A minibinder against a Sulfobacillus acetyltransferase

The starting design is a helical minibinder of 77 residues, set against a GNAT acetyltransferase domain-containing protein from Sulfobacillus thermosulfidooxidans. Every structure and binding outcome here is predicted, not measured.

Target sequence: MYLTLYPDPYIAKDSLLNVLAYAVGNPKPDHLERLIAEVYTPSVASLYVLCEGTQVAAVIGIKHLPDFSGQILHIAVEKIFRHQGWGRFLIAEVVKREQLNRVMAETDGDTVDFYRRCGFVISSLGEKYPGVERFHCLWTQ

Starting design: SMDDAPLEEVIEYVKERMEAHAKKYGVSEEILEEHYEEILEMILNVWKAPQGDFEEEAEIILKDEFDKMKEEQKRRQ

This is the structural model for those sequences.
Amino acid sequence: MYLTLYPDPYIAKDSLLNVLAYAVGNPKPDHLERLIAEVYTPSVASLYVLCEGTQVAAVIGIKHLPDFSGQILHIAVEKIFRHQGWGRFLIAEVVKREQLNRVMAETDGDTVDFYRRCGFVISSLGEKYPGVERFHCLWTQ
Amino acid sequence: SMDDAPLEEVIEYVKERMEAHAKKYGVSEEILEEHYEEILEMILNVWKAPQGDFEEEAEIILKDEFDKMKEEQKRRQ
């Protein structure tokens, strides 16, 4: 496994888009390309890419906030690499590389246990949509 | 932010953003009406998504879809 920062000429673009699609409500490839180009500008946000050879295994996108803080914008793991701790690994690596004291995320009931296991403190935001509860997740050093 | 807003507020927000883009890009009401529900559905899928920044991703959808509508309008002329 090799962790790199987008853009990287050795990233297989189609593989990157396929993994990012898991984290996005409008997963059309041309939309994903524009999303990456507009969201992940160096001073605003960073997209980290975990590779197994030429295949993208996982991604984490983090928005830079003041005071050594970050907001997770996108986190996704390719199906064959799931349940092996790669999501937790990516969070830990971003915290280390960006020297973060605080990480925030917002998620739903299907993903909240992942954040809880990563040591985030969970707060309910109520039902945004009937049957869909949302959660604020906070990790601090 | 609109991430925590009730559905009715989100729909109103999206309508206002669509009207602003239509004016900015010079897209006719006729063409916008033909695409309105499809674009609204795309943006509501983002609003329901667990990740990302809603307003930022919604604006990217609007930019893409209005580029397409402007091209379509040119073909009809």

The binder's third helix lies along the target helix bearing His31, Arg34, Leu35 and Glu38, with binder Ile60 and Ile61 packed among polar contacts and salt bridges. The preceding loop, including Pro50, Gln51 and Gly52, meets the target's strands around Leu73, Ile75 and Thr107. The binder's N-terminus and the end of its second helix sit by the target loop carrying Lys128 and Tyr129. Each mutant is compared with its parent, the best design so far. Changed residues are always the binder's, and the partners they contact are the target's.

1. In p.Asp3Glu + p.Lys63Asp, the original Asp3 makes a backbone hydrogen bond to Lys128 and lies near the like charge of Glu106, while binder Lys63 rests on Arg34 and pairs with Glu38. According to the prediction, this mutant binds far worse than the parent, which stays. No reliable pose emerges. Turning the attraction to Glu38 into repulsion could contribute, but the two changes cannot be separated.

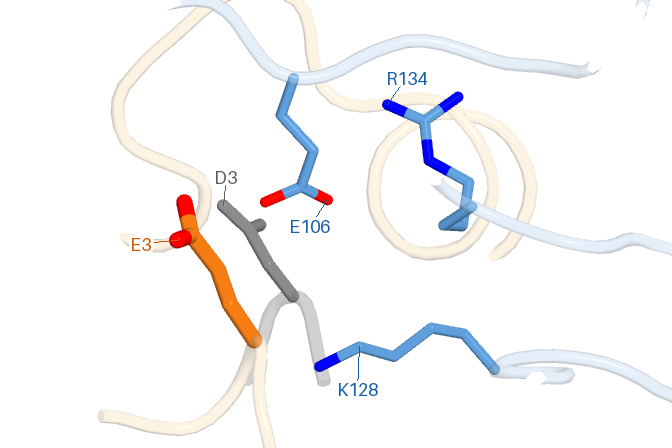
The p.Asp3Glu change beside target Glu106, Lys128 and Arg134, with the old side chain gray, the new one orange and target residues blue. In every panel, a dashed line is a polar contact in that particular model; the discussion ignores those that don't recur across predictions.

2. With p.Gln51Asn + p.Glu57Met, we replace a glutamine that touches Ala23 and Ile75, bonding to the latter's backbone, and a glutamate that lies on Leu35 and hydrogen-bonds to His74. Of the two designs, the better predicted binder is the parent, by far. The mutant cannot be placed with confidence. Asparagine may be too short to reach Ile75, and methionine is a poor hydrogen-bond partner for histidine.

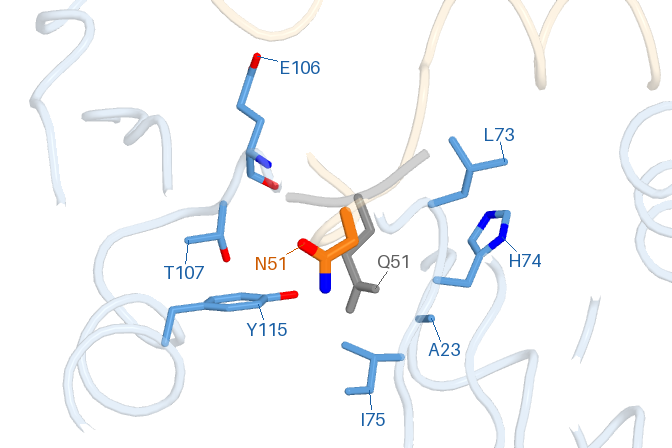
The p.Gln51Asn change among target Ala23, His74 and Ile75.

3. In p.Ala49Lys + p.Lys63Asp, the loop alanine only grazes Gly25 and Arg134, and binder Lys63 contacts Arg34 and Glu38. Here is what the pair does: it raises predicted affinity greatly, and the mutant becomes the parent. Lys49 stretches over Ala23, Val24 and Gly25 and hydrogen-bonds to the Tyr22 backbone, while its own backbone bonds to Arg134. Asp63 hardly reaches Arg34. The long lysine plausibly fills space that alanine left empty, though its contribution is not isolated.

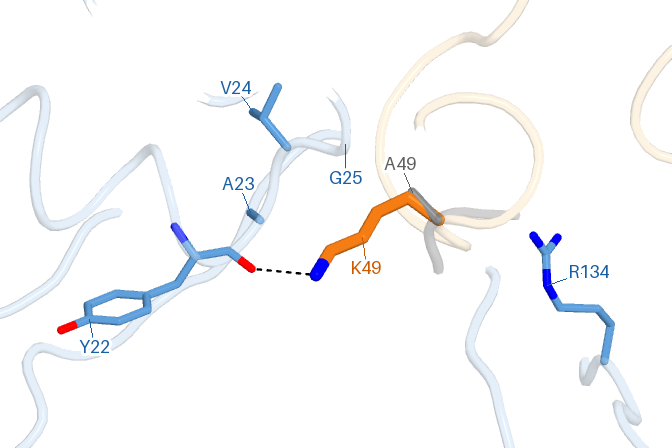
The p.Ala49Lys change beside target Tyr22 through Gly25 and Arg134.

4. The pair p.Glu38Asp + p.Gln51Tyr alters binder Glu38, which just brushes Lys28, and Gln51, which contacts Ala23 and the Ile75 backbone. The model expects binding to fall steeply, so the parent is kept. There is no dependable pose to inspect, but a rigid aromatic ring seems unlikely to reproduce the glutamine's hydrogen bond.

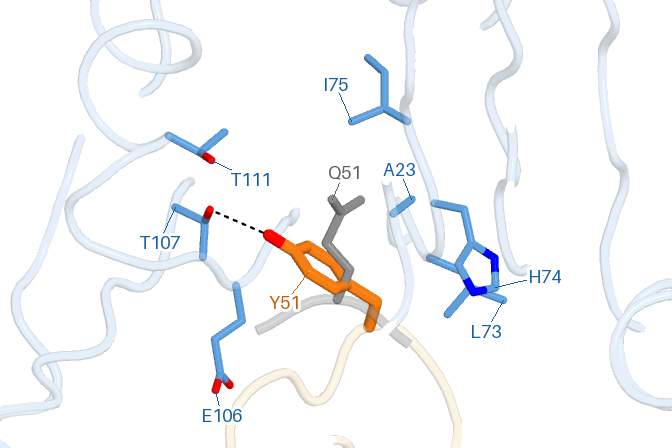
The p.Gln51Tyr change among target Ala23, Ile75 and Thr111.

5. In p.Asp3Tyr + p.Asp64Thr, both aspartates start near target acids: Asp3 by Glu106, with its backbone bonded to Lys128, and Asp64 by Asp30, with a salt bridge to Arg34. The prediction has this mutant binding better than the parent, which it replaces. Thr64 packs against His31 and the Tyr3 backbone bonds to Arg134. Nearby, binder Ser1 picks up Glu106 and binder Asp4 engages Lys128. Relief of charge repulsion at either site may outweigh the lost bridge.

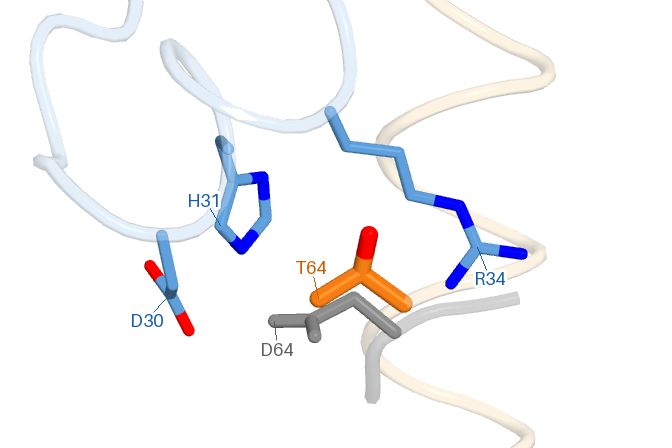
The p.Asp64Thr change beside target Asp30, His31 and Arg34.

6. The changes p.Lys48Met + p.Gln51Arg replace a lysine in marginal contact with Asp108 and Arg134, and the glutamine now lying against Ala23 and His74 and bonded to Ile75. Between parent and mutant, the better predicted binder is the parent. Met48 rests on Val132, and Arg51 pairs with Asp108 and hydrogen-bonds to Thr111. These gains apparently do not repay the loss of the Ile75 bond and of some packing by binder Lys49.

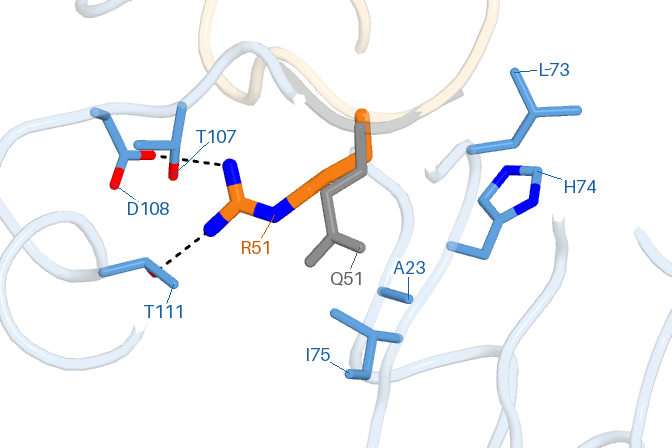
The p.Gln51Arg change among target Ala23, Ile75, Asp108 and Thr111.

7. In p.Met42Glu + p.Asp53Met, the methionine starts against Asn26 and Lys28, and the aspartate bridges to the target's Lys63. The effect is to lower predicted affinity sharply, and the parent stands. Glu42 pairs with Lys28, and Met53 settles on Val39, Leu73 and His74. That looks reasonable, so the cost may lie in the lost Lys63 bridge or in the binder's rearranged N-terminal contacts.

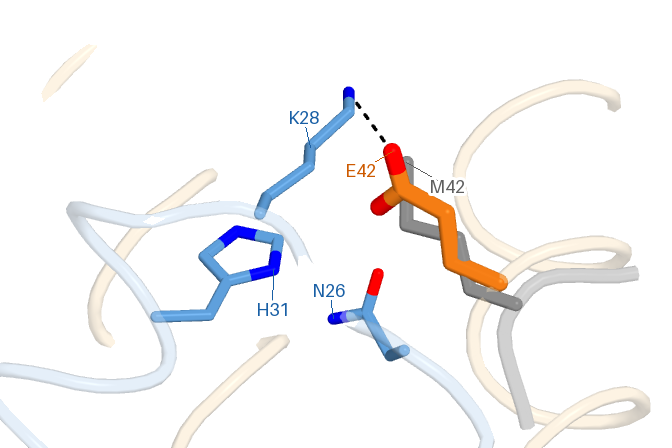
The p.Met42Glu change beside target Asn26, Lys28 and His31.

8. With p.Gln51Asn + p.Glu65Tyr, we shorten the amide side chain bonded to Ile75 and replace a glutamate that both packs and hydrogen-bonds with His31. Binding is expected to fall a long way, so neither change is kept. Asn51 bonds to the backbone of Ala23 instead of Ile75, consistent with its shorter reach. Tyr65 finds no lasting partner, and either loss could matter.

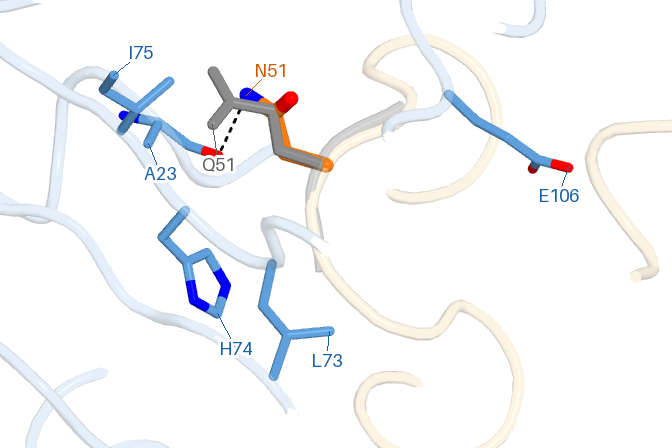
The p.Gln51Asn change among target Ala23, Leu73, His74 and Ile75.

9. The combination p.Asp53Met + p.Glu65Tyr exchanges the acids that contact target Lys63 and His31. According to the prediction, it binds far worse than the parent, which is retained. Met53 lies on Val39 and Leu73, and Tyr65 hydrogen-bonds to Lys28. The new contacts seem to be poor substitutes for the original polar pairings, although N-terminal hydrogen bonds are lost as well.

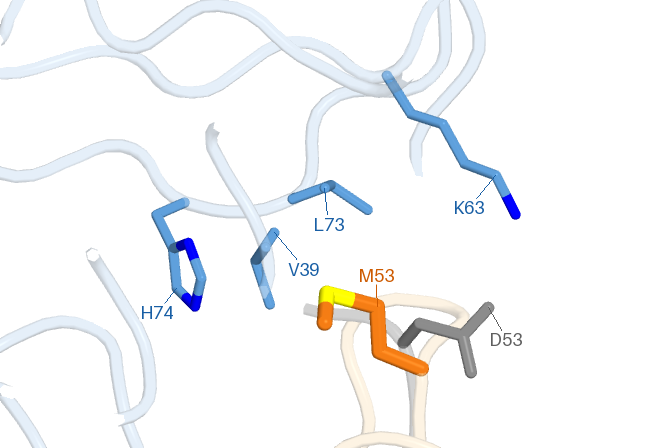
The p.Asp53Met change beside target Val39, Lys63 and Leu73.

10. In p.Glu65Tyr + p.Asp67Glu, both on the third helix, Glu65 starts on His31 and Asp67 pairs with Arg34. Of the two designs, the parent is predicted to bind much better. Glu67 preserves the salt bridge, whereas Tyr65 leaves His31 and merely skims Lys28. Suspicion falls on the tyrosine, which recurs in poorly predicted mutants, though always alongside another change.

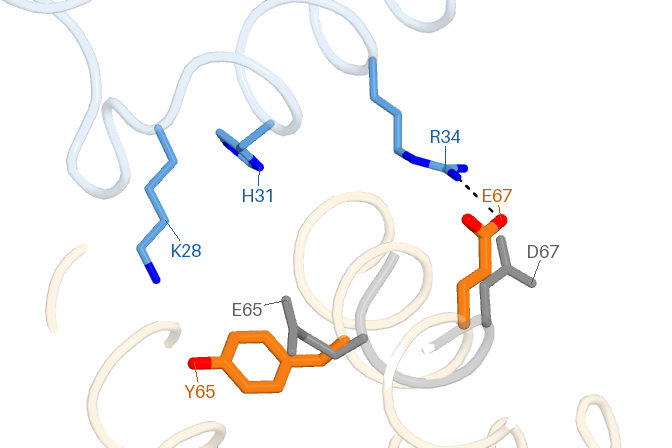
The p.Glu65Tyr + p.Asp67Glu changes beside target Lys28, His31 and Arg34.

11. The pair p.Ala5Trp + p.Ile61Asn replaces an alanine that scarcely meets Lys128 and an isoleucine seated on Asn26 and His31. This lowers computed affinity greatly, and the parent stays. Trp5 remains peripheral, while Asn61 hydrogen-bonds to both of the isoleucine's partners. Those bonds may not cover the cost of stripping water from an amide where a hydrophobic side chain fitted.

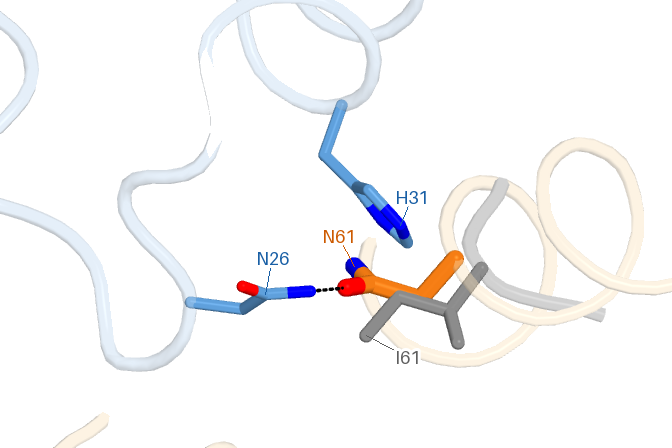
The p.Ile61Asn change beside target Asn26 and His31.

12. In p.Tyr3Gln + p.Ala5Gln, the tyrosine's backbone initially bonds to Arg134, and the alanine lightly touches Lys128. The model expects binding to fall, so the parent is kept. The Gln3 backbone switches to Lys128, Gln5 has no stable contact, and binder Ser1 and Asp4 lose hydrogen bonds. These side chains may act indirectly, by setting how the N-terminus lies.

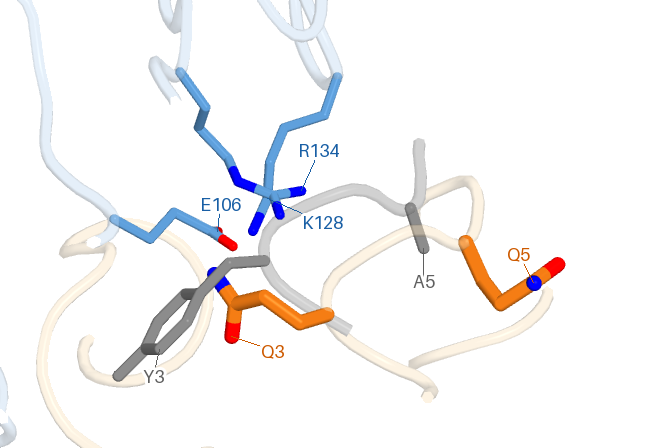
The p.Tyr3Gln + p.Ala5Gln changes near target Glu106, Lys128 and Arg134.

13. With p.Val46Leu + p.Ile60Met, we change a valine at the fringe of target Gly25 and Asn26 and an isoleucine packed against Arg34 and Leu35. The mutant is predicted to bind far worse than the parent and is dropped. No trustworthy pose emerges, so contacts cannot explain the result. Both replacements remain hydrophobic, which suggests that shape matters, at the interface or within the binder.

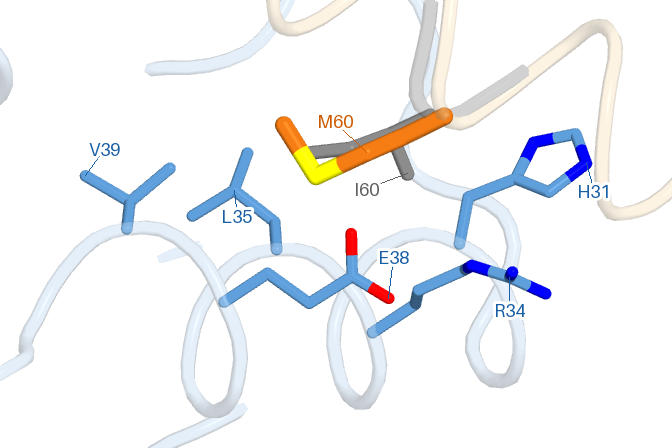
The p.Ile60Met change among target His31, Arg34, Leu35 and Glu38.

14. The changes p.Gln51Ile + p.Gly52Tyr involve the glutamine bonded to Ile75 and its neighbor, which makes a backbone-to-backbone hydrogen bond with Leu73. The better predicted binder is the parent, by a wide margin. Ile51 touches Ala23 and Leu73, and Tyr52 touches Val39 and Leu73, but the bonds to the strand disappear. Hydrophobic bulk seems unable to stand in for them.

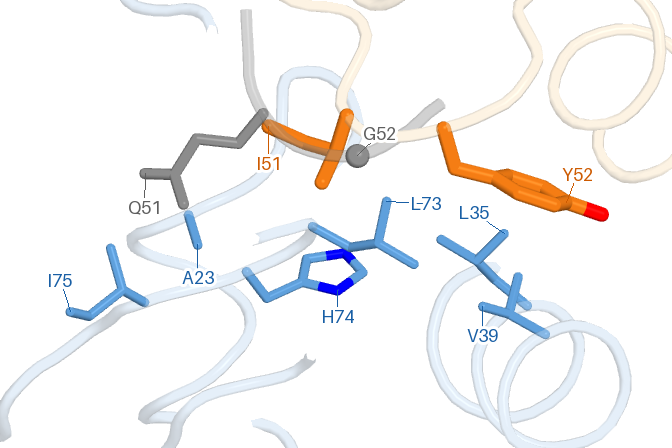
The p.Gln51Ile + p.Gly52Tyr changes among target Ala23, Val39, Leu73 and Ile75.

15. In p.Gly52Asn + p.Ile61Phe, the glycine starts paired with the Leu73 backbone and the isoleucine rests on Asn26 and His31. Together the changes cut predicted affinity severely, and the parent remains. The mutant's placement is uncertain. The loop may need glycine's small size or backbone freedom, or phenylalanine may be too bulky for the isoleucine's seat.

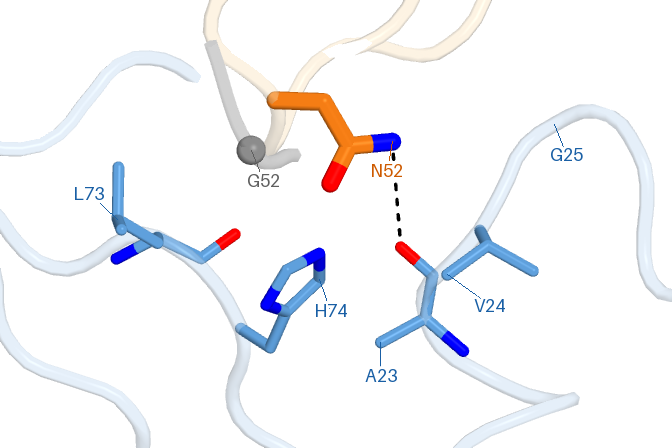
The p.Gly52Asn change near target Ala23, Leu73 and His74.

16. The pair p.Pro50Ser + p.Gln51Asn replaces a proline nestled against Thr107, Asp108 and Arg134, along with the glutamine that reaches Ile75. Binding is expected to drop heavily, so the parent is retained. Without a convincing pose, I can only suggest that serine loosens the loop or that asparagine again falls short of the strand.

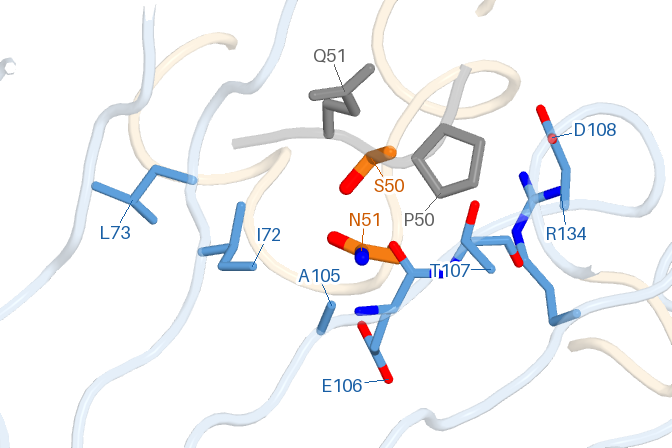
The p.Pro50Ser + p.Gln51Asn mutant laid onto the parent's pose, near target Leu73, Thr107, Asp108 and Arg134.

17. In p.Ile61Thr + p.Thr64Glu, both original residues lean on His31, and the isoleucine also meets Asn26. According to the prediction, the mutant binds far worse than the parent, which stays. Thr61 makes only glancing contact, while Glu64 hydrogen-bonds to His31 and lies against it and Arg34. Threonine probably underfills the isoleucine's place, and restoring an acid at position 64 may add a cost.

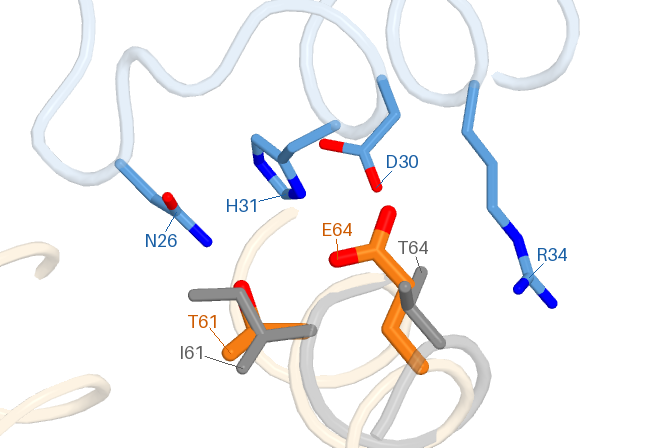
The p.Ile61Thr + p.Thr64Glu changes beside target Asn26, Asp30, His31 and Arg34.

18. With p.Asp53Pro + p.Glu57Phe, we replace the aspartate paired with target Lys63 and the glutamate that contacts Leu35 and His74. Of the two designs, the prediction strongly prefers the parent. Phe57 packs against Leu35 and Val39, but the Lys63 bridge and His74 bond are gone, as is binder Gln51's bond to Ile75. Added hydrophobic contact again seems a poor trade for polar pairing.

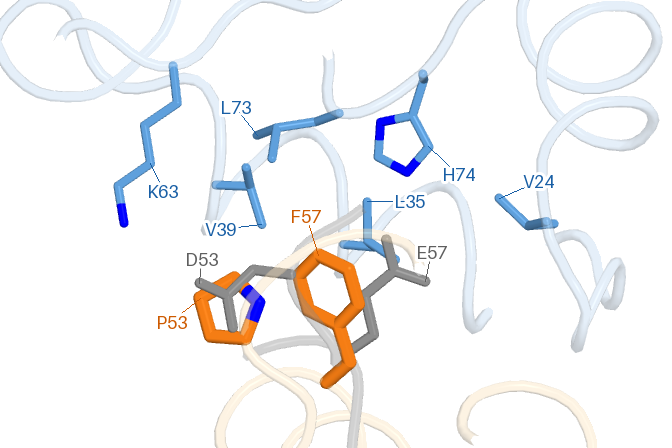
The p.Asp53Pro + p.Glu57Phe changes among target Leu35, Val39, Lys63 and His74.

19. In p.Ser1Lys + p.Asp4Glu, the serine hydrogen-bonds to Glu106, and the aspartate holds Lys128 through both its backbone and its charge. The pair lowers predicted affinity and is not kept. Lys1 has no settled partner. Glu4 retains the backbone bond and touches Leu125, but loses the salt bridge and approaches Glu106, probably an unfavorable electrostatic exchange.

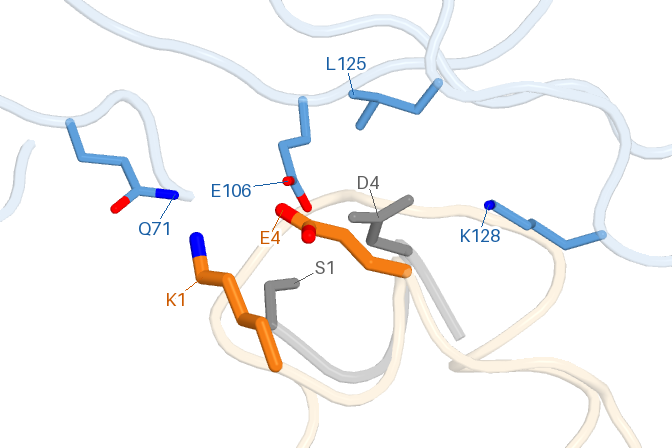
The p.Ser1Lys + p.Asp4Glu changes near target Glu106, Leu125 and Lys128.

The best design overall is mutant 5, carrying p.Asp3Tyr + p.Ala49Lys + p.Lys63Asp + p.Asp64Thr. It is predicted to bind far better than the starting design, and its interface is modelled with confidence.

Final design: SMYDAPLEEVIEYVKERMEAHAKKYGVSEEILEEHYEEILEMILNVWKKPQGDFEEEAEIILDTEFDKMKEEQKRRQ

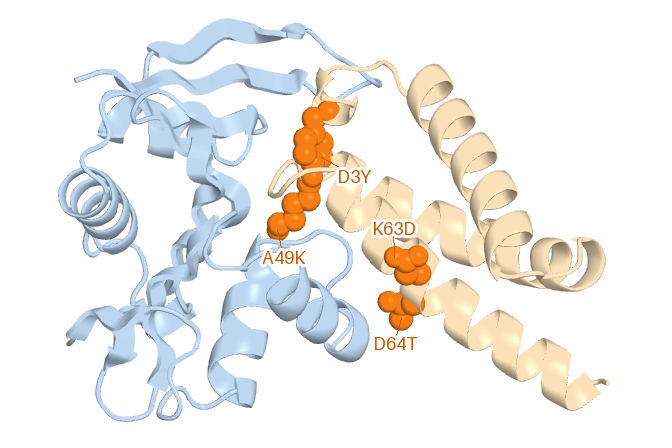
The whole final complex, with the target pale blue, the binder pale orange and side chains that differ from the start as orange spheres.

The predictions favor a binder whose central loop closely matches the target's backbone. That means a long Lys49 reaching target Tyr22, a compact Pro50, Gln51 with the length and amide to bond to Ile75, and Gly52 paired with Leu73. Acids at binder positions 53 and 57 suit target Lys63 and His74. Since the changes come in pairs, these individual preferences remain inferences.

Along the binder's third helix, the predictions favor branched hydrophobic isoleucines at 60 and 61, a neutral Thr64 and a hydrogen-bonding Glu65 against target His31, and an acid at 67 opposite Arg34. Binder Asp63 sits near the like charge of target Glu38 and may simply be tolerated. At the N-terminus, the preferred arrangement has Ser1, Tyr3 and Asp4 engaging target Glu106, Arg134 and Lys128, respectively.

The predictions argue against adding acids near target Asp30 or Glu106, substituting binder Gln51 or Gly52, reshaping the isoleucines, and exchanging well-placed polar contacts for hydrophobic bulk.